The target was a DUF1694 domain-containing protein, possibly a single domain of it: MGNKNVEDYLQEGIHGQKQNKPEERNMFLSTLRERVEIALTIGQVMQTNVYTAVKESMGSSQGLTLYVNGSIAYPHLSKYIKLANEKQVPFTIVQNKDTNTPIGLVLAHDTAVEKKHIYVEDEIYKQEMN

The starting design was a 69-residue minibinder: QKILPGGMTVEEAYELAQLMVENMVRKRGIKEGKKINNIYIIITKKLFQKLLKKFDKVFIIKFIKLLQQ

Co-folded model of the target and the binder:
Amino acid sequence: MGNKNVEDYLQEGIHGQKQNKPEERNMFLSTLRERVEIALTIGQVMQTNVYTAVKESMGSSQGLTLYVNGSIAYPHLSKYIKLANEKQVPFTIVQNKDTNTPIGLVLAHDTAVEKKHIYVEDEIYKQEMN
Amino acid sequence: QKILPGGMTVEEAYELAQLMVENMVRKRGIKEGKKINNIYIIITKKLFQKLLKKFDKVFIIKFIKLLQQ
């Protein structure tokens, strides 16, 4: 007879969830690397203008969600949040006080897309990530 | 313009609250597999703007924090 009780099934679910890449989710603002279309660093988000690659990706794809780093002051986020709203892309402001990440913004799918190149590797990126 | 705690102006707080309401409606529509009517969003935004202007800045900050959850 199977002696697994409700507690045993809950622990198996919790254990699997516990192993579901928590460091990766903290790095990528609650989502997974495999789902990422584009990621910007905090310094890139703080530039005056919206990155063209982000704007173009929002306009050309469906099933995207915008994740922004809640540690960034709102004036820098507002241009991306407004853009997401215009493109009817849902957004989430991620408040994770216990995690350091250099990423300020992630545009991600609801499924794995496994894009090889997800960053905009300009001079700001190189100074922050190098 | 008055500055709220955390460096956000009152106008920015109203703006963010409106964006978060629209976002919440959009997320619910996606979860339920429904298309969101743009007219519904516009009407909801206008009604919410009226409600927010009746409340002081302390309530607006609390409301924004609730919407972030």
């Amino acid at each position: 007879m199977g002696n697994k009780n409700v507690e045993d099934y809950l622990q198996e679910g919790i254990h699997g969830q516990k192993q579901n890449k928590p460091e990766e989710r903290n790095m990528f603002l609650s989502t997974l690397r495999e789902r990422v279309e584009i990621a910007l660093t905090i310094g890139q988000v703080m530039q005056t203008n919206v990155y063209t690659a982000v704007k173009e990706s929002m306009g050309s794809s469906q099933g995207l969600t915008l994740y922004v780093n809640g540690s960034i002051a709102y004036p820098h986020l507002s241009k991306y949040i407004k853009l997401a709203n215009e493109k009817q892309v849902p957004f989430t402001i991620v408040q994770n006080k216990d995690t350091n990440t250099p990423i300020g913004l992630v545009l991600a799918h609801d499924t794995a897309v496994e894009k090889k190149h997800i960053y905009v590797e300009d001079e700001i990126y190189k100074q922050e990530m190098n | 313009q008055k500055i709220l705690p955390g460096g956000m102006t009152v106008e920015e707080a109203y703006e963010l609250a409106q964006l978060m309401v629209e976002n919440m409606v959009r997320k619910r529509g996606i979860k339920e597999g429904k298309k969101i009517n743009n007219i519904y969003i516009i009407i909801t935004k206008k009604l919410f703007q009226k409600l927010l202007k009746k409340f002081d800045k302390v309530f607006i900050i609390k409301f924004i924090k609730l919407l972030q959850q």

All structures and binding effects described here were predicted by computation, and none was measured.

## Round 1: positions 12 and 19

The first variant changed E to T at position 12 and L to Y at position 19, both in the binder's first helix. E12 had rested against target Y74, and L19 against target I81 and N85.

Predicted binding was greatly reduced, and the starting design remained the template. No reliable arrangement of the complex emerged. Tyrosine may have been too bulky for leucine's place, but either substitution could have been responsible.

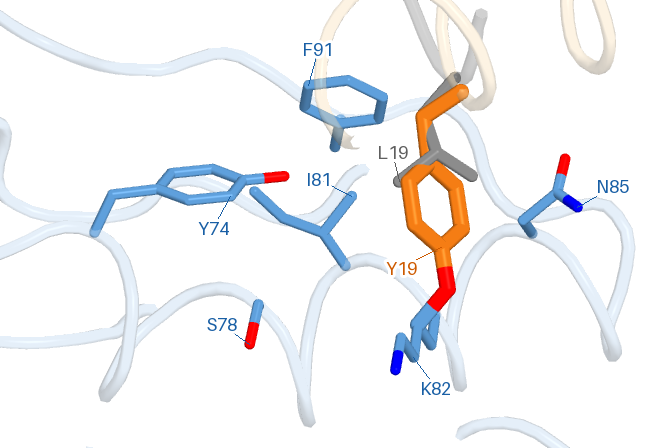
L to Y at position 19 is shown near target I81 and N85, with the old side chain gray, the new one orange and target residues blue. The close-ups each come from a single predicted structure, whose polar contacts are dashed; the discussion ignores those that don't recur across predictions.

## Round 2: positions 15 and 22

In the same helix, E to D at position 15 was paired with E to K at position 22. E15 had formed a hydrogen bond to target Y74 and a salt bridge with target K82, while E22 had hydrogen-bonded to target N85.

The pair ranked worse and was dropped. D15 made no stable contact, K22 only grazed target N85, and the binder shifted, taking its I30 off target P90. Aspartate keeps glutamate's charge but is one carbon shorter, so it may have fallen short of its partners.

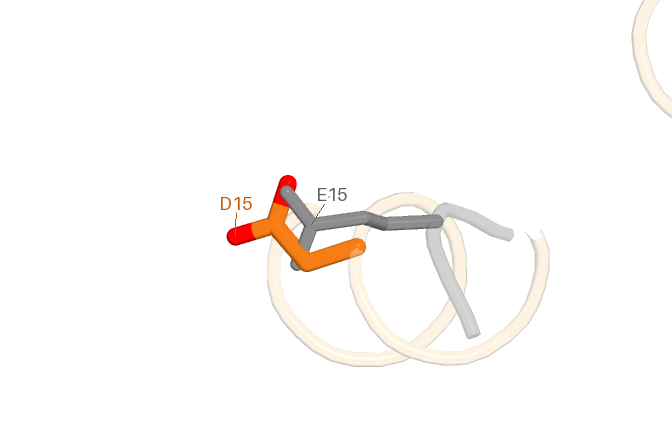
E to D at position 15 is shown with the old binder overlaid on the new pose.

## Round 3: positions 15 and 19

Next came E to K at position 15 and L to F at position 19. The glutamate had engaged target Y74 and K82, and the leucine target I81 and N85.

This variant was expected to be a much weaker binder and was discarded. It could not be placed on the target with confidence. Repulsion between the new lysine and target K82 was one plausible cause, and crowding by the phenylalanine ring another.

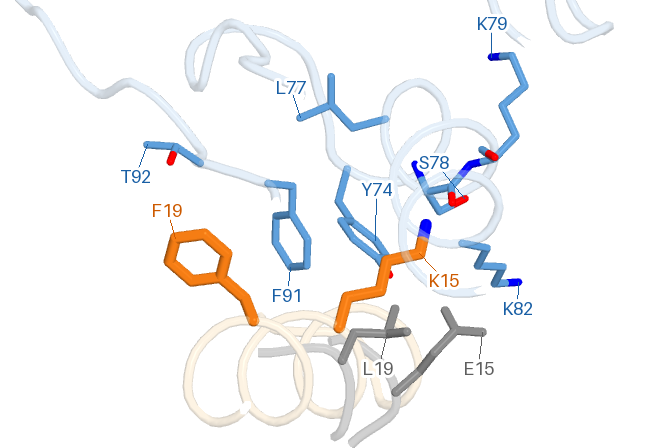
E to K at position 15 and L to F at position 19 appear on the earlier pose, near target Y74, K82 and F91.

## Round 4: position 10

A single substitution, V to Q at position 10, altered a first-helix residue that had no consistent contact with the target.

The variant ranked better and became the template. Q10 also stayed off the target, although binder E22 now packed against target N85. Glutamine generally suits a helix better than the branched valine does, so it may have steadied the binding helix indirectly.

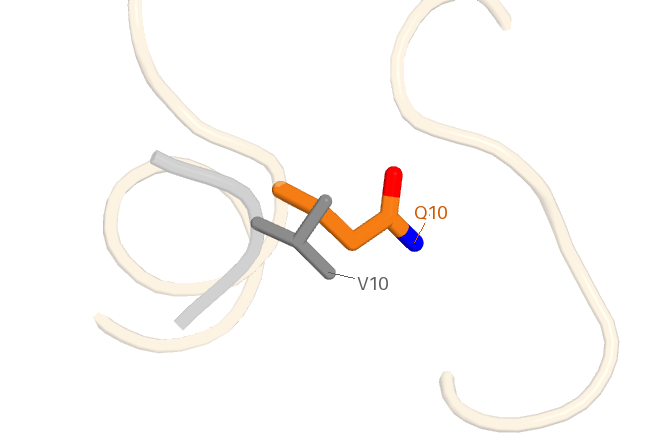
The close-up shows V to Q at position 10.

## Round 5: positions 4 and 23

This round combined L to R at position 4 with N to F at position 23. L4, in the binder's N-terminal loop, had brushed target G70, I93 and Q95. N23, in the first helix, had lain against target F91 and hydrogen-bonded to its backbone.

The result was far inferior by the score, so the template stood. The variant had no dependable binding pose. A phenylalanine side chain cannot replace asparagine's hydrogen bond, which may have mattered, though the arginine could also have contributed.

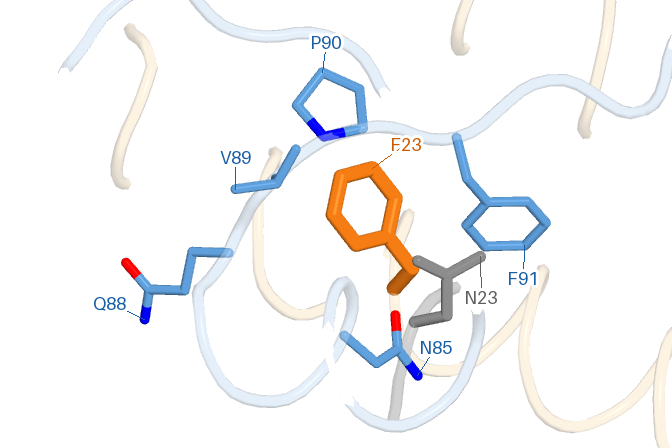
N to F at position 23 is drawn beside target N85, P90 and F91.

## Round 6: position 16

The substitution was L to F at position 16, where the first-helix leucine had nestled against target Y74 and I93.

Predicted binding was reduced, and leucine was retained. F16 kept both partners and also reached target F91, so the contacts alone did not explain the decline. The rigid ring perhaps fitted less comfortably despite touching more of the target.

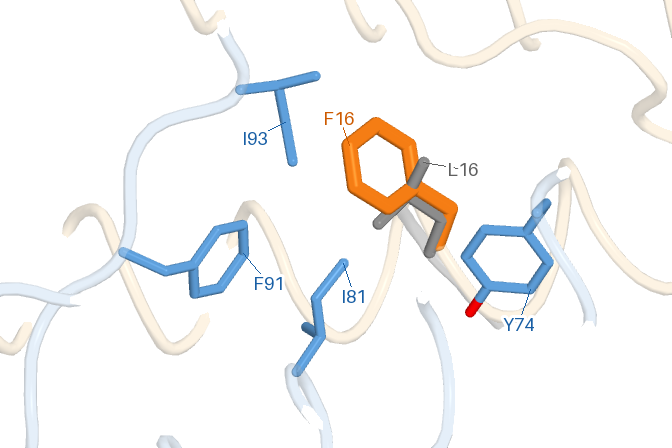
L to F at position 16 appears among target Y74, I81, F91 and I93.

## Round 7: positions 5 and 68

P to Q at position 5 accompanied Q to N at position 68. P5, in the N-terminal loop, had skimmed the target from G70 to Y74. Q68, in the third helix, had touched target I93 and hydrogen-bonded to its backbone.

Predicted binding was greatly improved, and both substitutions entered the template. N68 preserved the contacts with target I93, while Q5 only brushed target Q95. The gains lay nearby: binder I3 formed a backbone-to-backbone hydrogen bond with target G70 and packed against target Y74, and the backbone of binder L4 bonded to target Q95. Removing proline's constraint may have let the loop settle, although this round could not separate the two substitutions.

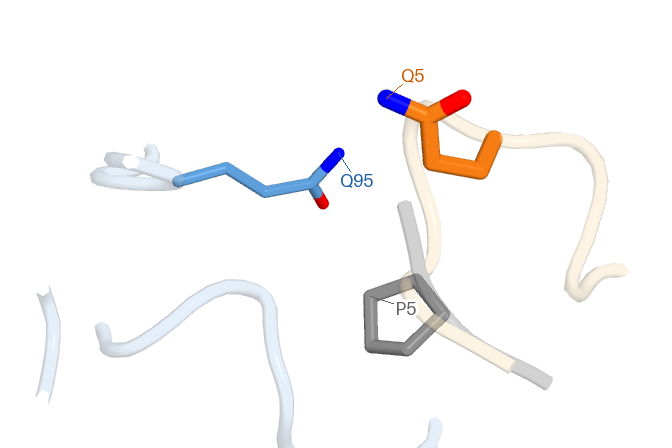
P to Q at position 5 is shown near target Q95, with the old binder overlaid on the new pose.

## Round 8: position 42

In the second helix, I to K at position 42 replaced a residue with no lasting target contact.

The variant ranked about the same and was not adopted. K42 likewise found no partner on the target, which probably explained why the added charge mattered little.

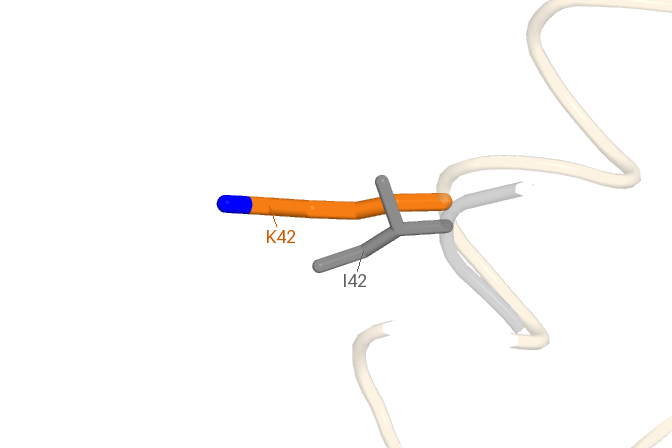
The view shows I to K at position 42.

## Round 9: positions 29 and 36

G to A at position 29, in the first helix, was joined by I to T at position 36, in a loop. Neither original residue had steadily touched the target.

The pair ranked far worse and was set aside. T36 grazed target Q88 and binder L19 gained packing against target N85, but the binder moved and its I3 lost target G70, Y74 and Q95. Either substitution might have disturbed the binder's own fold, since glycine permits unusual backbone angles and isoleucine often supports a core.

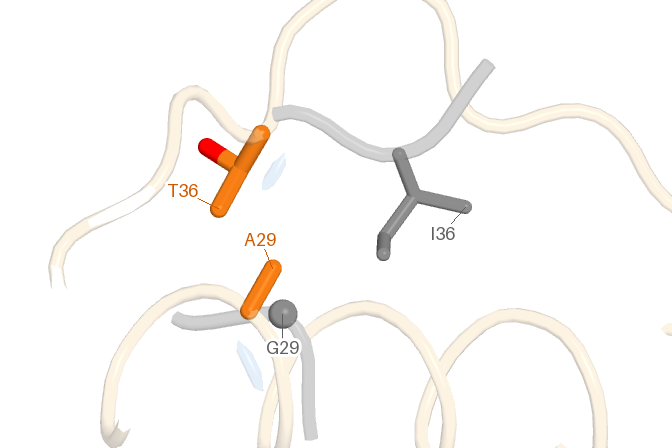
G to A at position 29 and I to T at position 36 are shown with the two binders superimposed.

## Round 10: positions 4 and 20

Here L to R at position 4 came with M to E at position 20. L4 now lay against target I93 and Q95, with a backbone hydrogen bond to the latter, and M20 in the first helix leaned on target F91.

A much weaker binder was expected, and neither substitution was kept. In the shifted complex, R4 had no stable contact and binder I3 lost its hold, while E20 still touched target F91. Both substitutions put charge where hydrophobic side chains had met, which was probably unfavorable.

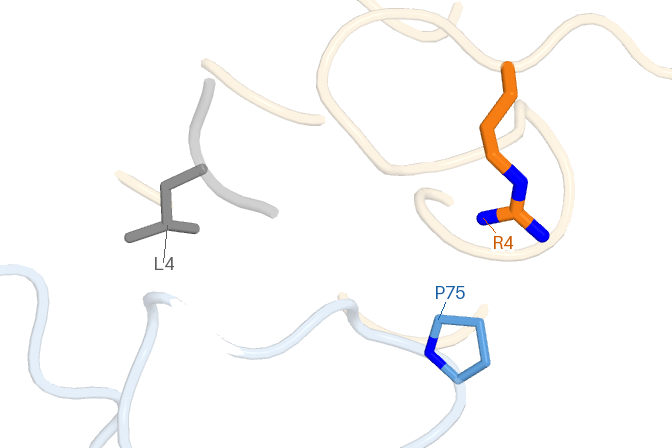
L to R at position 4 appears near target P75, with the old binder overlaid on the new pose.

## Round 11: position 27

This round made one first-helix substitution, K to I at position 27. The lysine had lain along target P90 and hydrogen-bonded to target T92 and the backbone of target F91.

By the score the variant was far inferior, so lysine stayed. I27 touched target N85, Q88 and P90 in an altered pose. Binder N23 gained hydrogen bonds to target N85 and V89, but the N-terminal loop lost bonds to target G70 and Q95. Lysine's polar tip, which isoleucine lacks, probably helped hold the helix in register.

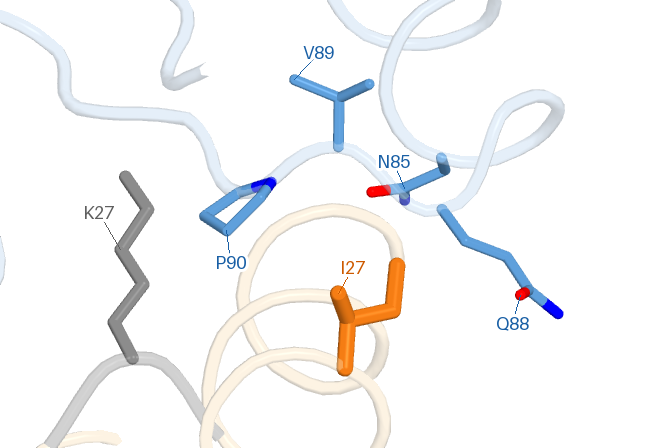
K to I at position 27 is drawn on the new pose with target N85, Q88, V89 and P90.

## Round 12: positions 12 and 16

The substitutions were E to Q at position 12 and L to A at position 16. E12 had packed against target Y74 and P75, and L16 against target Y74 and I93.

Predicted binding was sharply reduced, leaving the template as it was. A16 still met target Y74 but no longer target I93, Q12 scarcely reached that tyrosine, and binder I3 lost its hold. Alanine was plausibly too small to fill leucine's space, although the lost charge at position 12 may also have counted.

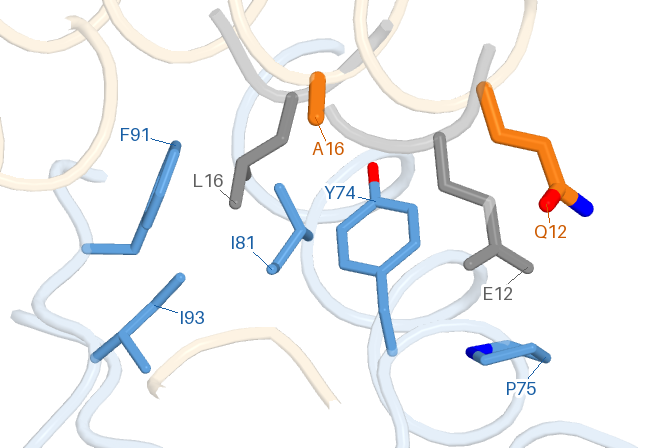
E to Q at position 12 and L to A at position 16 appear near target Y74, P75 and I93.

## Round 13: positions 43 and 57

I to K at position 43, in the second helix, was tried with K to L at position 57, in the third. Neither site had made sustained contact with the target.

The variant ranked worse and was not carried forward. Both new residues stayed off the interface, yet binder I3 lost target G70, Y74 and Q95. Altered packing between the binder's helices was a possible cause, but the contacts offered no direct explanation.

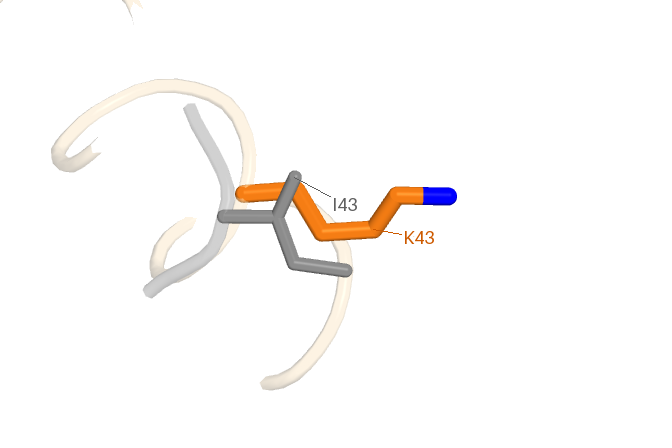
The close-up shows I to K at position 43.

## Round 14: position 19

L to H at position 19 was tested alone. The leucine had rested on target I81 and K82, with its backbone hydrogen-bonded to target N85.

The histidine variant was expected to be a far weaker binder and was dropped. As with tyrosine and phenylalanine here, no trustworthy pose emerged, but this time position 19 alone was responsible. The site appeared to favor an aliphatic side chain over a flat ring.

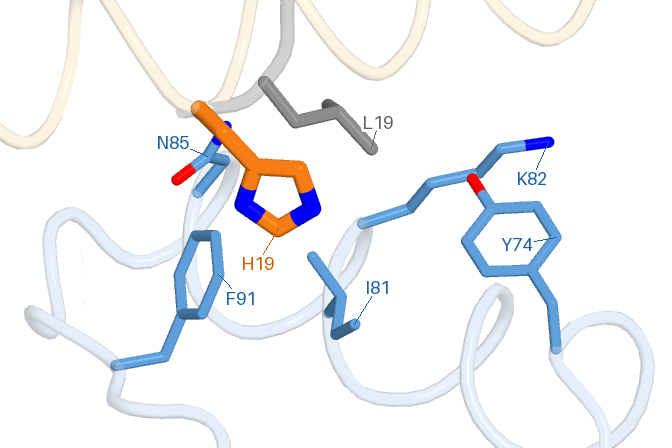
L to H at position 19 is placed on the earlier pose beside target I81, K82 and N85.

## Round 15: positions 12 and 26

E to V at position 12 was combined with R to P at position 26. E12 had touched target Y74 and P75. R26, farther along the first helix, had hydrogen-bonded to target N85 and stretched across target Q88, V89 and P90.

The combination ranked far worse and was rejected. Its placement on the target was uncertain. Proline removed arginine's reach and probably distorted the helix, though valine may have added to the cost.

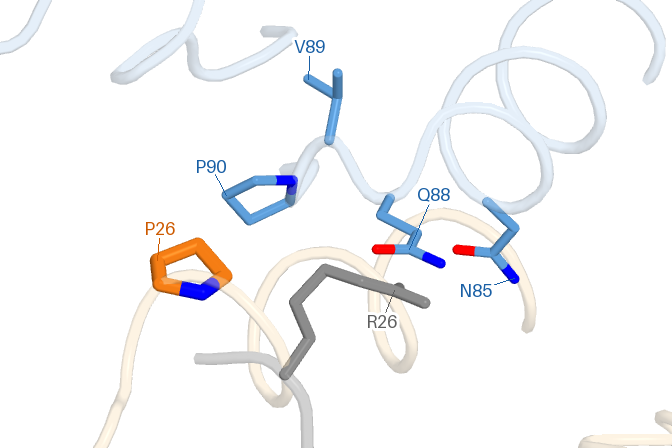
R to P at position 26 is placed on the earlier pose near target N85, Q88, V89 and P90.

## Round 16: position 25

V to I at position 25 enlarged a first-helix residue that had no regular partner on the target.

Predicted binding was essentially unchanged, and the template kept valine. Binder K2 gained a hydrogen bond to the backbone of target N96, to no evident benefit. I25 stayed off the interface, where an extra carbon was presumably easy to accommodate.

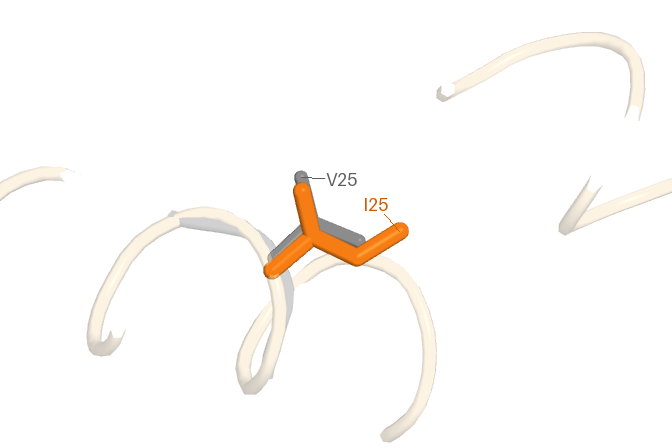
The view shows V to I at position 25.

## Round 17: position 14

Y to Q at position 14 replaced another first-helix residue without a stable target contact.

The variant was inferior by the score, and tyrosine stayed. Q14 did not engage the target either, but binder I3 and L4 lost their backbone hydrogen bonds to target Q95, and binder L19 traded packing on target K82 for N85. The tyrosine may have braced the loop from within the binder.

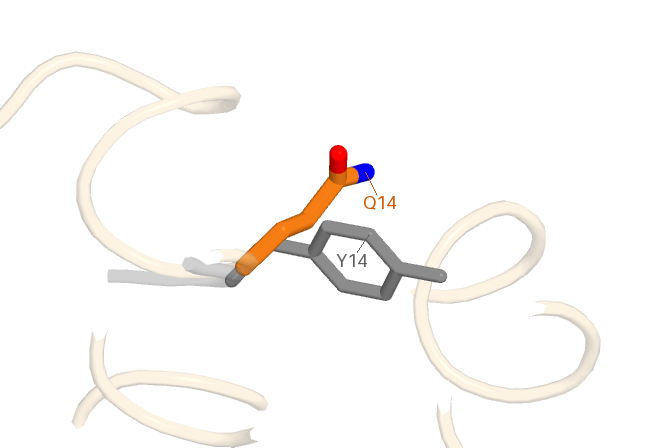
Y to Q at position 14 is seen close up.

## Round 18: position 5

Q to P at position 5 restored the original loop residue while leaving binder N68 in place. Q5 had only brushed target Q95.

The reversion ranked worse, so glutamine remained. P5 packed against target S71 and I72, but binder I3 lost target G70 and Y74, and binder L4 lost its bond to target Q95. This isolated a contribution from position 5 in round 7, probably through the loop shape that glutamine allowed.

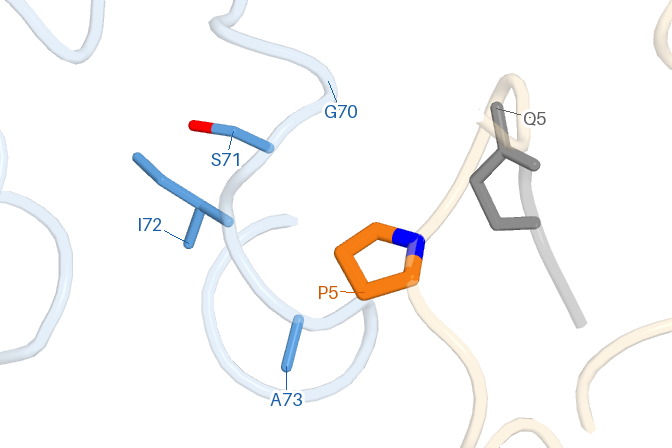
Q to P at position 5 is drawn on the new pose with target G70, S71, I72 and A73.

## Round 19: positions 5 and 68

Q to R at position 5 was paired with N to V at position 68. Q5 had lightly touched target Q95, while N68 had packed against target I93 and hydrogen-bonded to its backbone.

Predicted binding was greatly reduced, and the template was retained. Neither new residue held a steady contact, the binder shifted, and its I3 lost target G70, Y74 and Q95. Valine's inability to form a side-chain hydrogen bond was a likely factor, though arginine's share was unknown.

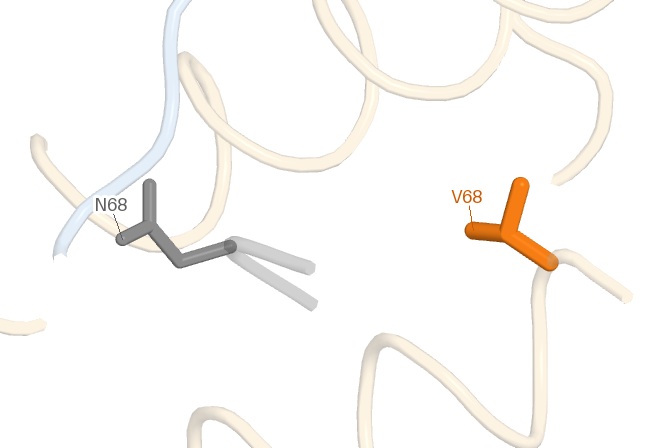
N to V at position 68 is shown with the old binder overlaid on the new pose.

## What the predictions favored

The best design carried P to Q at position 5, V to Q at position 10 and Q to N at position 68. It ranked far better than the start, and its interface was predicted with confidence.

Final sequence: QKILQGGMTQEEAYELAQLMVENMVRKRGIKEGKKINNIYIIITKKLFQKLLKKFDKVFIIKFIKLLNQ

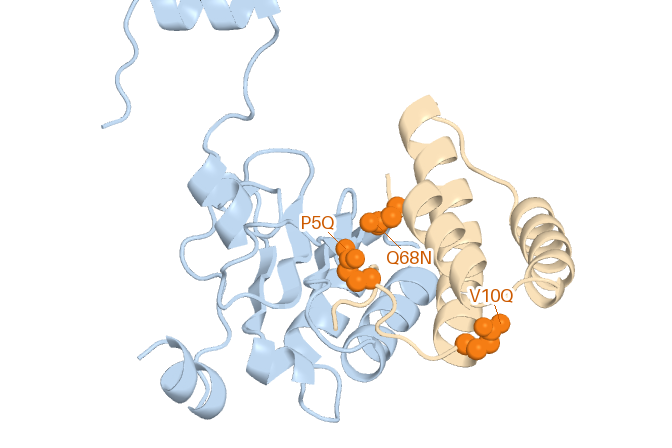
The whole complex is shown with the target pale blue, the binder pale orange and the side chains that differ from the start as orange spheres.

The predictions favored a first helix with medium-sized hydrophobic side chains at its center: L16 against target Y74 and I93, L19 against target I81 and K82, and M20 against target F91. Polar side chains flanked them, with E12 and E15 at target Y74, E15 also pairing with target K82, N23 and K27 bonding to the backbone of target F91, and R26 reaching target N85. Single substitutions supported L16, L19 and K27, whereas the evidence for the others came from pairs.

The modelled interface also drew on both ends of the binder. Hydrophobic I3 and L4 packed on the target and offered their backbones to target G70 and Q95, helped by glutamine at position 5, while an amide at position 68 bonded to the backbone of target I93. Away from the interface, glutamine was preferred at position 10 and tyrosine at position 14.

The predictions argued against rings at binder positions 16 and 19, proline at position 5, and isoleucine in place of lysine at position 27. Less certainly, they disfavored charge at positions 4 and 20, a shortened or positive side chain at position 15, proline at position 26, and loss of the amides at positions 23 and 68.